A binder for this site on a bacterial integron gene cassette protein had to satisfy the backbone hydrogen-bonding groups of an exposed strand edge while covering a nonpolar patch bordered by charged side chains. All structures and effects on binding described here came from computational prediction rather than experiment.

Target sequence: MRHLGKLRHTMSPKQDRYVLRLAWYDEEQWQLLCALVPDRGELDDTYEQWQQSARQAVREIESSGRKVERVSVNVLAMSEWCRERRVPLTGSARAEYVAQLTHGPRSGGA

Starting 67-residue minibinder: NLSPELRIKIEKARRMLEEKGKSYVFKNIDKFIEELKEKLKASDEEVKIIMRELFAEIKFALSVEPQ

Predicted structure:
């Protein structure tokens, strides 16, 4: 009986109530992204600049003890998802895409 | 599909982010989330949407998923 109470008190600190997932691009996917988005001028000029700023953002978030999962993005798949929803591939749509991705080690095997 | 109330919360959250600055919010992200819940009375689902919209405006596709 008391074991159910212990399960309710398992090791989930309050900061673990949320999972943080961030879109992550390799260089090839970054170049595709830059070619496809309508807001290109708002993105970093180079992959290296984007990678540096993204790594810094992750480092800053994790400095508080929070973990950020970096989610590899297939940009063509994301673009198709936006087309099906009839929305442009903007920053808001990209964030929504990442938010709806299946969270798991084999999600890409659909 | 955003309700008018949620759109107002997003606007208020945007102002909070602008006043604090991106680096401060990144370094204090759990504290920022708690402020959204307390000051804006945001539910866990509303926090998810608010954070998604805010980070998109600062060029990051970040999802904040409630457990």
């Amino acid at each position: 009986m008391r074991h159910l109470g212990k399960l309710r008190h398992t090791m989930s600190p309050k900061q673990d109530r949320y999972v943080l997932r961030l879109a992550w691009y390799d260089e090839e996917q970054w170049q595709l992204l830059c070619a496809l988005v309508p807001d290109r001028g708002e993105l970093d000029d180079t992959y290296e600049q984007w990678q540096q700023s993204a790594r810094q953002a992750v480092r800053e978030i994790e400095s508080s003890g929070r973990k950020v999962e970096r989610v590899s993005v297939n940009v063509l798949a994301m673009s198709e998802w936006c087309r099906e929803r009839r929305v442009p591939l903007t920053g808001s749509a990209r964030a929504e895409y990442v938010a709806q991705l299946t969270h798991g080690p084999r999600s890409g095997g659909a | 599909n955003l309700s008018p109330e949620l759109r107002i919360k997003i606007e208020k959250a945007r102002r909070m982010l602008e006043e604090k600055g991106k680096s401060y919010v990144f370094k204090n992200i759990d504290k920022f989330i708690e402020e959204l819940k307390e000051k804006l009375k945001a539910s866990d689902e509303e926090v998810k949407i608010i954070m998604r919209e805010l980070f998109a405006e600062i060029k990051f596709a970040l999802s904040v998923e409630p457990q």

Binder residues 61 to 67 ran along the target strand, pairing with the backbone of Ala23, Arg21, Val19 and Arg17, while the binder's helices covered neighbouring surfaces. Each variant was built on the template, the best design up to that point.

Asparagine in place of Glu65 left the binder's predicted hold on the target about as it was. Both residues bonded to target Val19 through the backbone, which may explain why the charge was dispensable. Glu65 was kept.

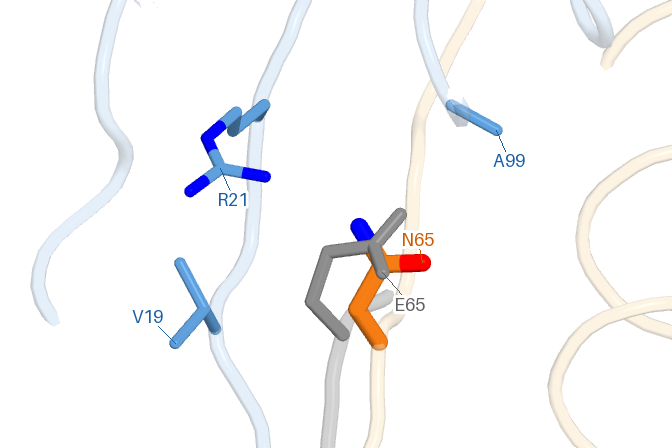
Asparagine in place of Glu65 near target Val19, Arg21 and Ala99, with the old side chain gray, the new one orange and target residues blue. The close-ups each come from a single predicted structure, whose polar contacts are dashed; some don't hold up in repeat predictions, and the text doesn't count them.

With alanine in place of Arg52 and isoleucine in place of Leu62, modelled binding was essentially unaffected. Arg52 had rested against target Ala95 and Glu96, whereas alanine only grazed that helix. Isoleucine met target Leu22 as leucine had. The separate effects could not be read from this pair, and the template stood.

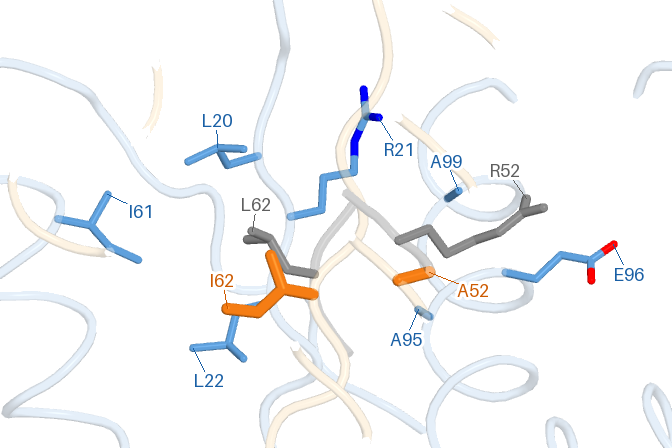
Alanine in place of Arg52 and isoleucine in place of Leu62, with target Leu20, Leu22, Ala95 and Glu96.

Given asparagine in place of Glu53, the binder was predicted to bind worse. Glutamate had hydrogen-bonded to target Ser92, which the shorter, neutral amide scarcely reached. Losing this bond probably accounted for the decline, and Glu53 stayed.

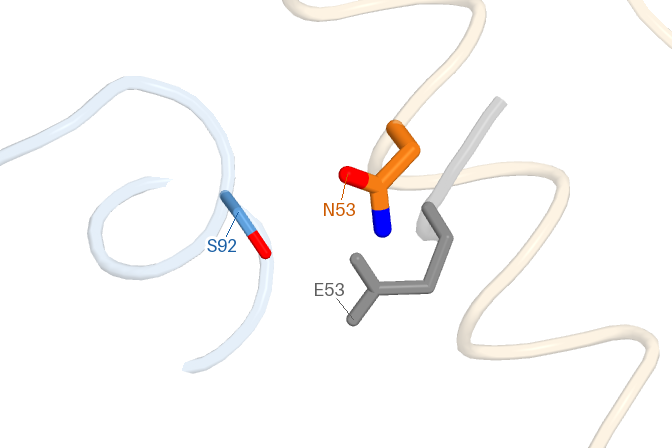
Asparagine in place of Glu53, beside target Ser92.

Leucine in place of Phe55 loosened the computed hold. Neither side chain made lasting contact with the target, so the interface offered no explanation, although the ring may have supported the binder's own fold. The swap was dropped.

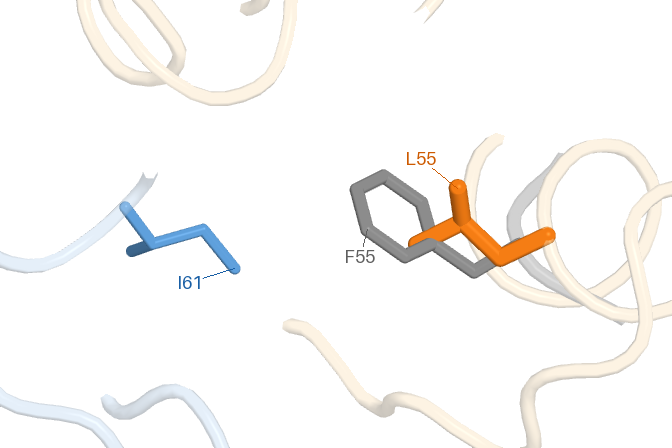
Leucine in place of Phe55, with target Ile61.

With isoleucine in place of Leu62 as the only swap, predicted binding was better, and this variant became the template. Contact with target Leu22 persisted, and the β-branched side chain may have suited the paired strand better. Binder Lys59 gained a salt bridge to target Asp44, but this had also appeared in both neutral variants and was an unlikely cause. The earlier pairing with Ala52 had apparently masked the benefit.

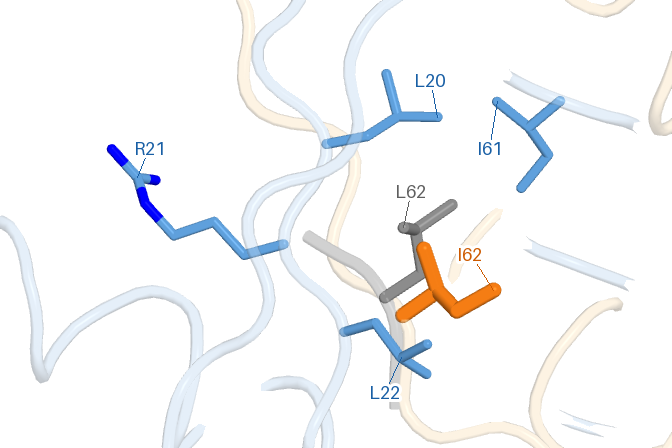
Isoleucine in place of Leu62, near target Leu20, Arg21, Leu22 and Ile61.

As for tyrosine in place of Phe26, the binder ended up binding worse in the model. Either ring lay against target Ala57, Glu60 and Ile61, but the added hydroxyl found no hydrogen-bond partner on the target and may have been costly to bury. Elsewhere, binder Arg52 lost contact with target Ser92. Phe26 remained.

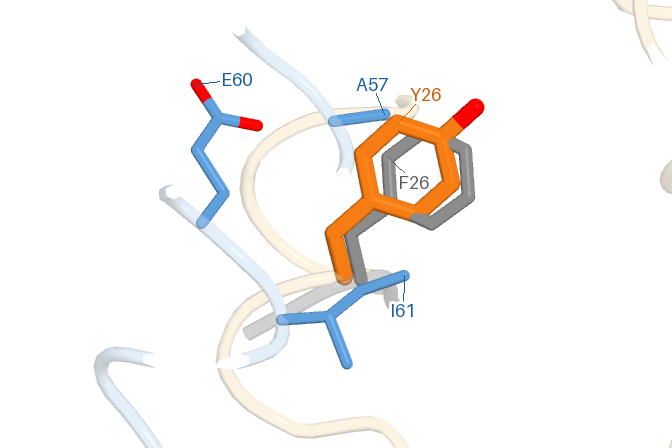
Tyrosine in place of Phe26, against target Ala57, Glu60 and Ile61.

Valine in place of Phe60 left the predicted grip looser than the template's. The binder's phenylalanine had projected from a loop onto target Leu22, Ser53, Ala54 and Ala57. Valine touched only Leu22 and was probably too short to reach the target helix, so it was not adopted.

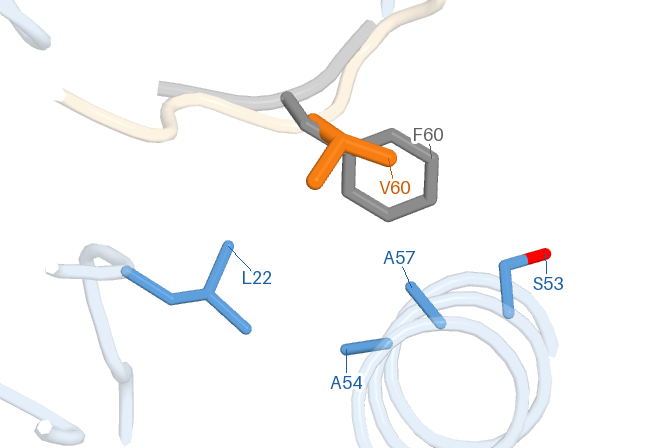
Valine in place of Phe60, with target Leu22, Ser53, Ala54 and Ala57.

Under glutamate in place of the binder's Asp44, computed binding improved, and the swap entered the template. Both acids hydrogen-bonded to target Tyr18 and lay against it, while aspartate's salt bridge to target Arg17 was lost. The contacts thus did not explain the gain, though glutamate is generally the better helix former and this position was helical.

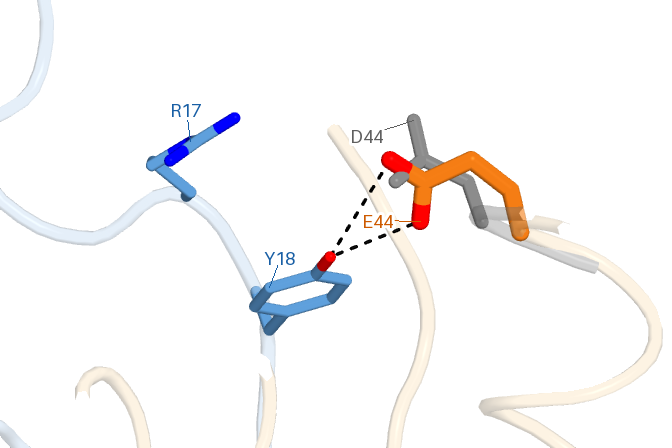
Glutamate in place of binder Asp44, near target Arg17 and Tyr18.

Carrying tyrosine in place of Phe26, the updated template was predicted to bind far worse. The ring again met target Ala57, Glu60 and Ile61 without a new hydrogen bond. Binder Glu44 no longer nestled against target Tyr18, and binder Gln67 lost its bond to the backbone of target Asp16, suggesting a wider disturbance. The swap was discarded.

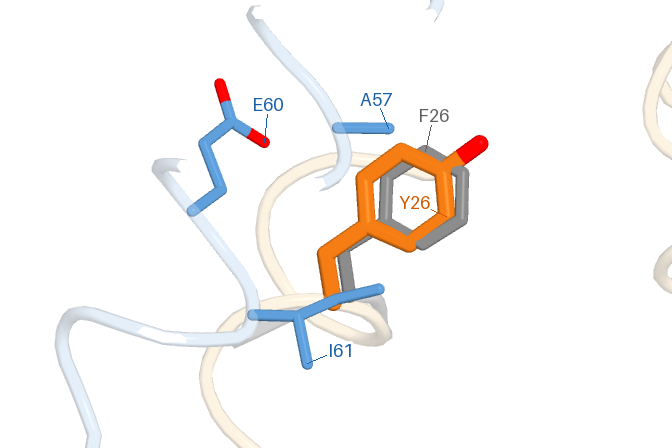
Tyrosine in place of Phe26 in the Glu44 template, with target Ala57, Glu60 and Ile61.

Tyrosine in place of Phe26 together with arginine in place of Lys27 made the modelled hold far looser. Arginine preserved lysine's contact with target Glu60 and added a hydrogen bond to target Ser63. This evidently did not offset the tyrosine, whose contacts were as before, and neither swap was kept.

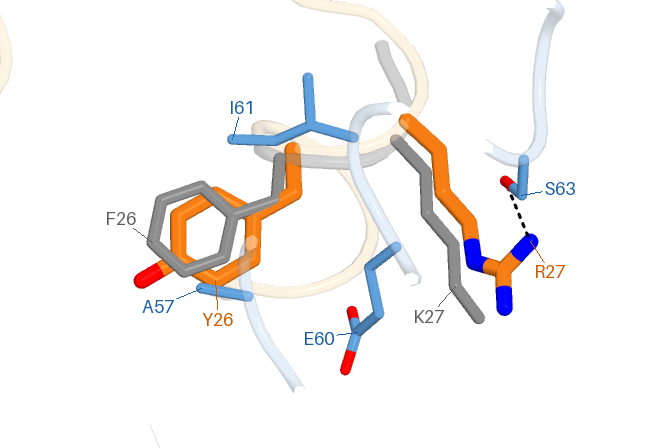
Tyrosine in place of Phe26 and arginine in place of Lys27, near target Ala57, Glu60, Ile61 and Ser63.

With glutamate in place of Ile8, predicted binding was about the same. This position in the binder's first helix lay away from the target, which plausibly allowed a charge to replace a hydrocarbon. The template retained Ile8.

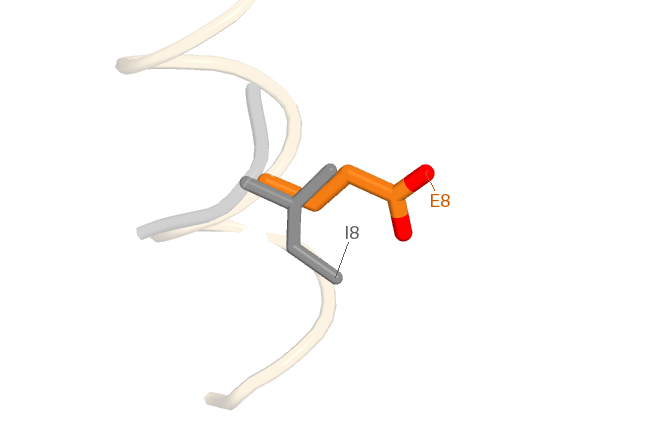
Glutamate in place of Ile8, with no target residue close enough to be drawn.

Given aspartate in place of Pro66, the binder fared far worse in predicted binding. Proline had rested on target Tyr18, whereas aspartate merely brushed that ring and Arg17. Binder Glu44 also lost its packing on Tyr18. Proline probably supplied both a nonpolar surface and backbone rigidity, and it was preserved.

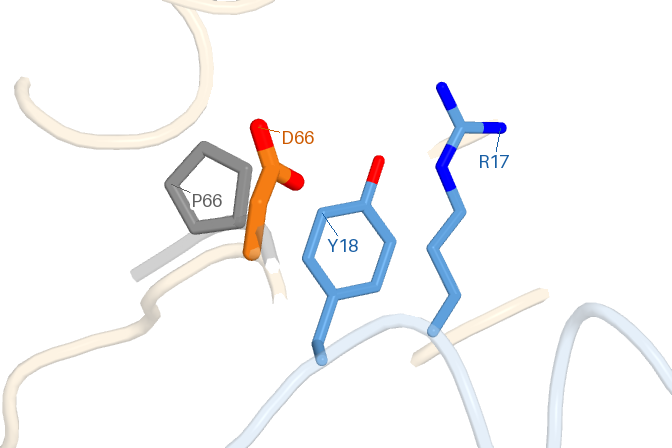
Aspartate in place of Pro66, beside target Arg17 and Tyr18.

Arginine in place of Lys39 with leucine in place of Phe60 tightened the computed hold, and both were carried forward. Neither basic residue at position 39 steadily touched the target. Leucine kept only target Ala54 among phenylalanine's partners, while binder Gln67 regained contact with target Arg17. Leucine may have reached the helix more comfortably than valine or an aromatic ring, but the contacts did not account for the gain, and neither swap was tested alone.

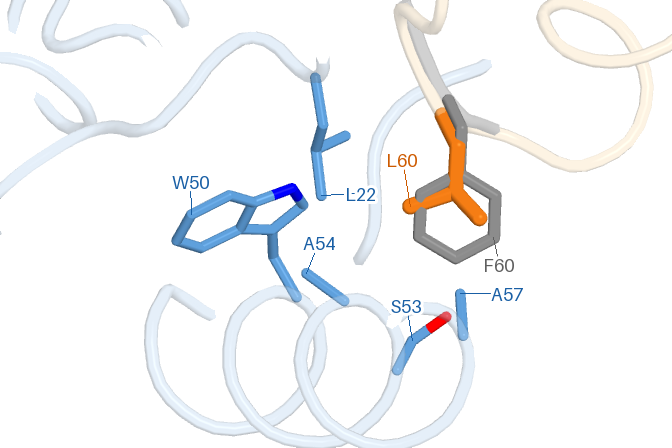
Leucine in place of Phe60, with target Leu22, Trp50, Ser53, Ala54 and Ala57.

Under asparagine in place of Ala56, modelled binding hardly changed. Both residues sat against target Gly91, and the amide gained no hydrogen bond there. A salt bridge between binder Glu34 and target Arg17 disappeared without evident cost. Ala56 stayed.

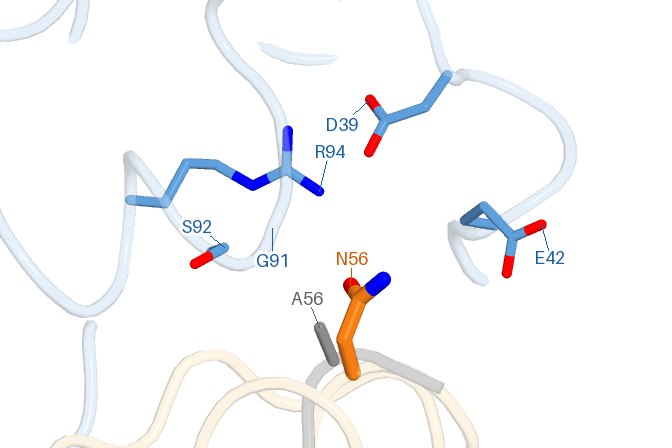
Asparagine in place of Ala56, near target Glu42, Gly91, Ser92 and Arg94.

As for tryptophan in place of Phe26, the binder was expected to bind about as well as before. The indole covered the same target residues, Ala57, Glu60 and Ile61, suggesting that tyrosine's difficulty lay in its hydroxyl rather than bulk alone. The template kept phenylalanine.

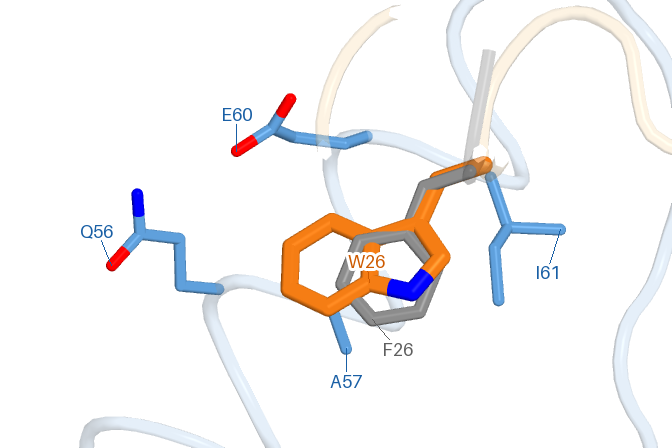
Tryptophan in place of Phe26, against target Gln56, Ala57, Glu60 and Ile61.

Tyrosine in place of the binder's Leu60 left the predicted hold far looser. It extended beyond target Ala54 to Ser53 and Ala57 and hydrogen-bonded to Ser53, including its backbone. These added contacts did not explain the loss; possibly the long, polar-tipped ring strained the loop leading into the paired strand. Leu60 was retained.

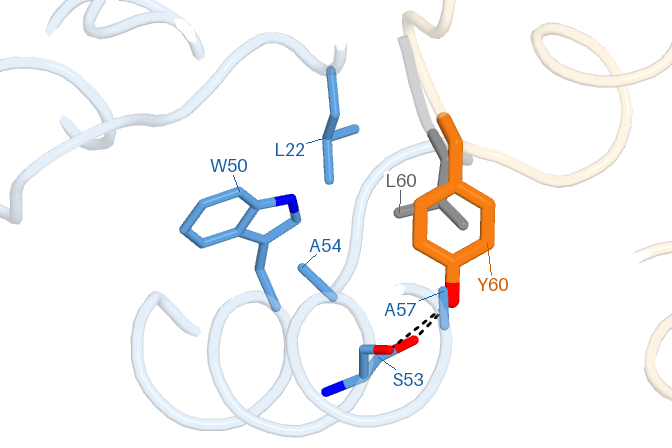
Tyrosine in place of Leu60, with target Leu22, Trp50, Ser53, Ala54 and Ala57.

With aspartate in place of the binder's Glu44, computed binding was essentially unaffected. Aspartate kept the hydrogen bond to target Tyr18 but lost the packing against it. Glutamate's earlier advantage therefore seemed to depend on the surrounding sequence, and Glu44 stayed.

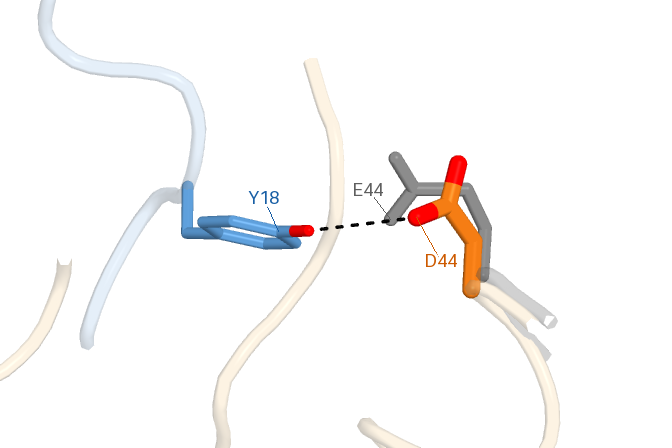
Aspartate in place of Glu44, beside target Tyr18.

The best design carried Arg39, Glu44, Leu60 and Ile62. It was predicted to bind far better than the starting design, with a confidently modelled interface.

Final sequence: NLSPELRIKIEKARRMLEEKGKSYVFKNIDKFIEELKERLKASEEEVKIIMRELFAEIKLAISVEPQ

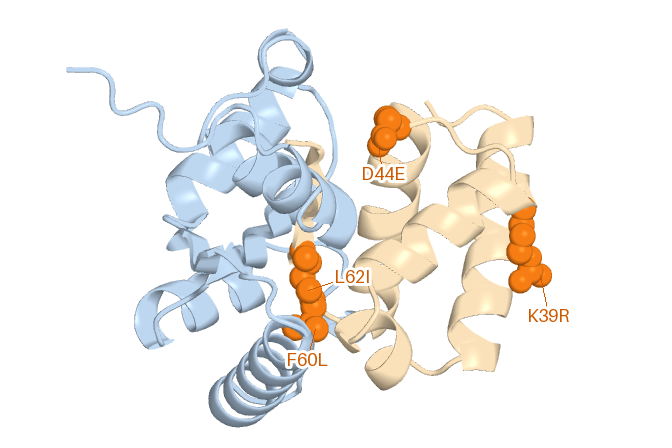
The final complex, with the target pale blue, the binder pale orange and side chains differing from the start as orange spheres.

Overall, the predictions favored a binder strand paired through its backbone with target residues 17 to 23, with isoleucine at position 62 against target Leu22. Around target Tyr18, they favored proline at binder position 66 and an acid at 44, glutamate being at least as good as aspartate. They also favored phenylalanine or tryptophan at 26 over target Ala57, Glu60 and Ile61, glutamate at 53 to reach target Ser92, and phenylalanine at 55 despite its lack of steady target contact. At 60, leucine against target Ala54 did best, though only assessed alongside Arg39. Positions 8, 56 and 65 tolerated the polar swaps tried. The choices to avoid were tyrosine at 26 or 60, valine at 60, asparagine at 53, leucine at 55 and aspartate at 66, and extra hydrogen bonds were no guarantee of tighter predicted binding.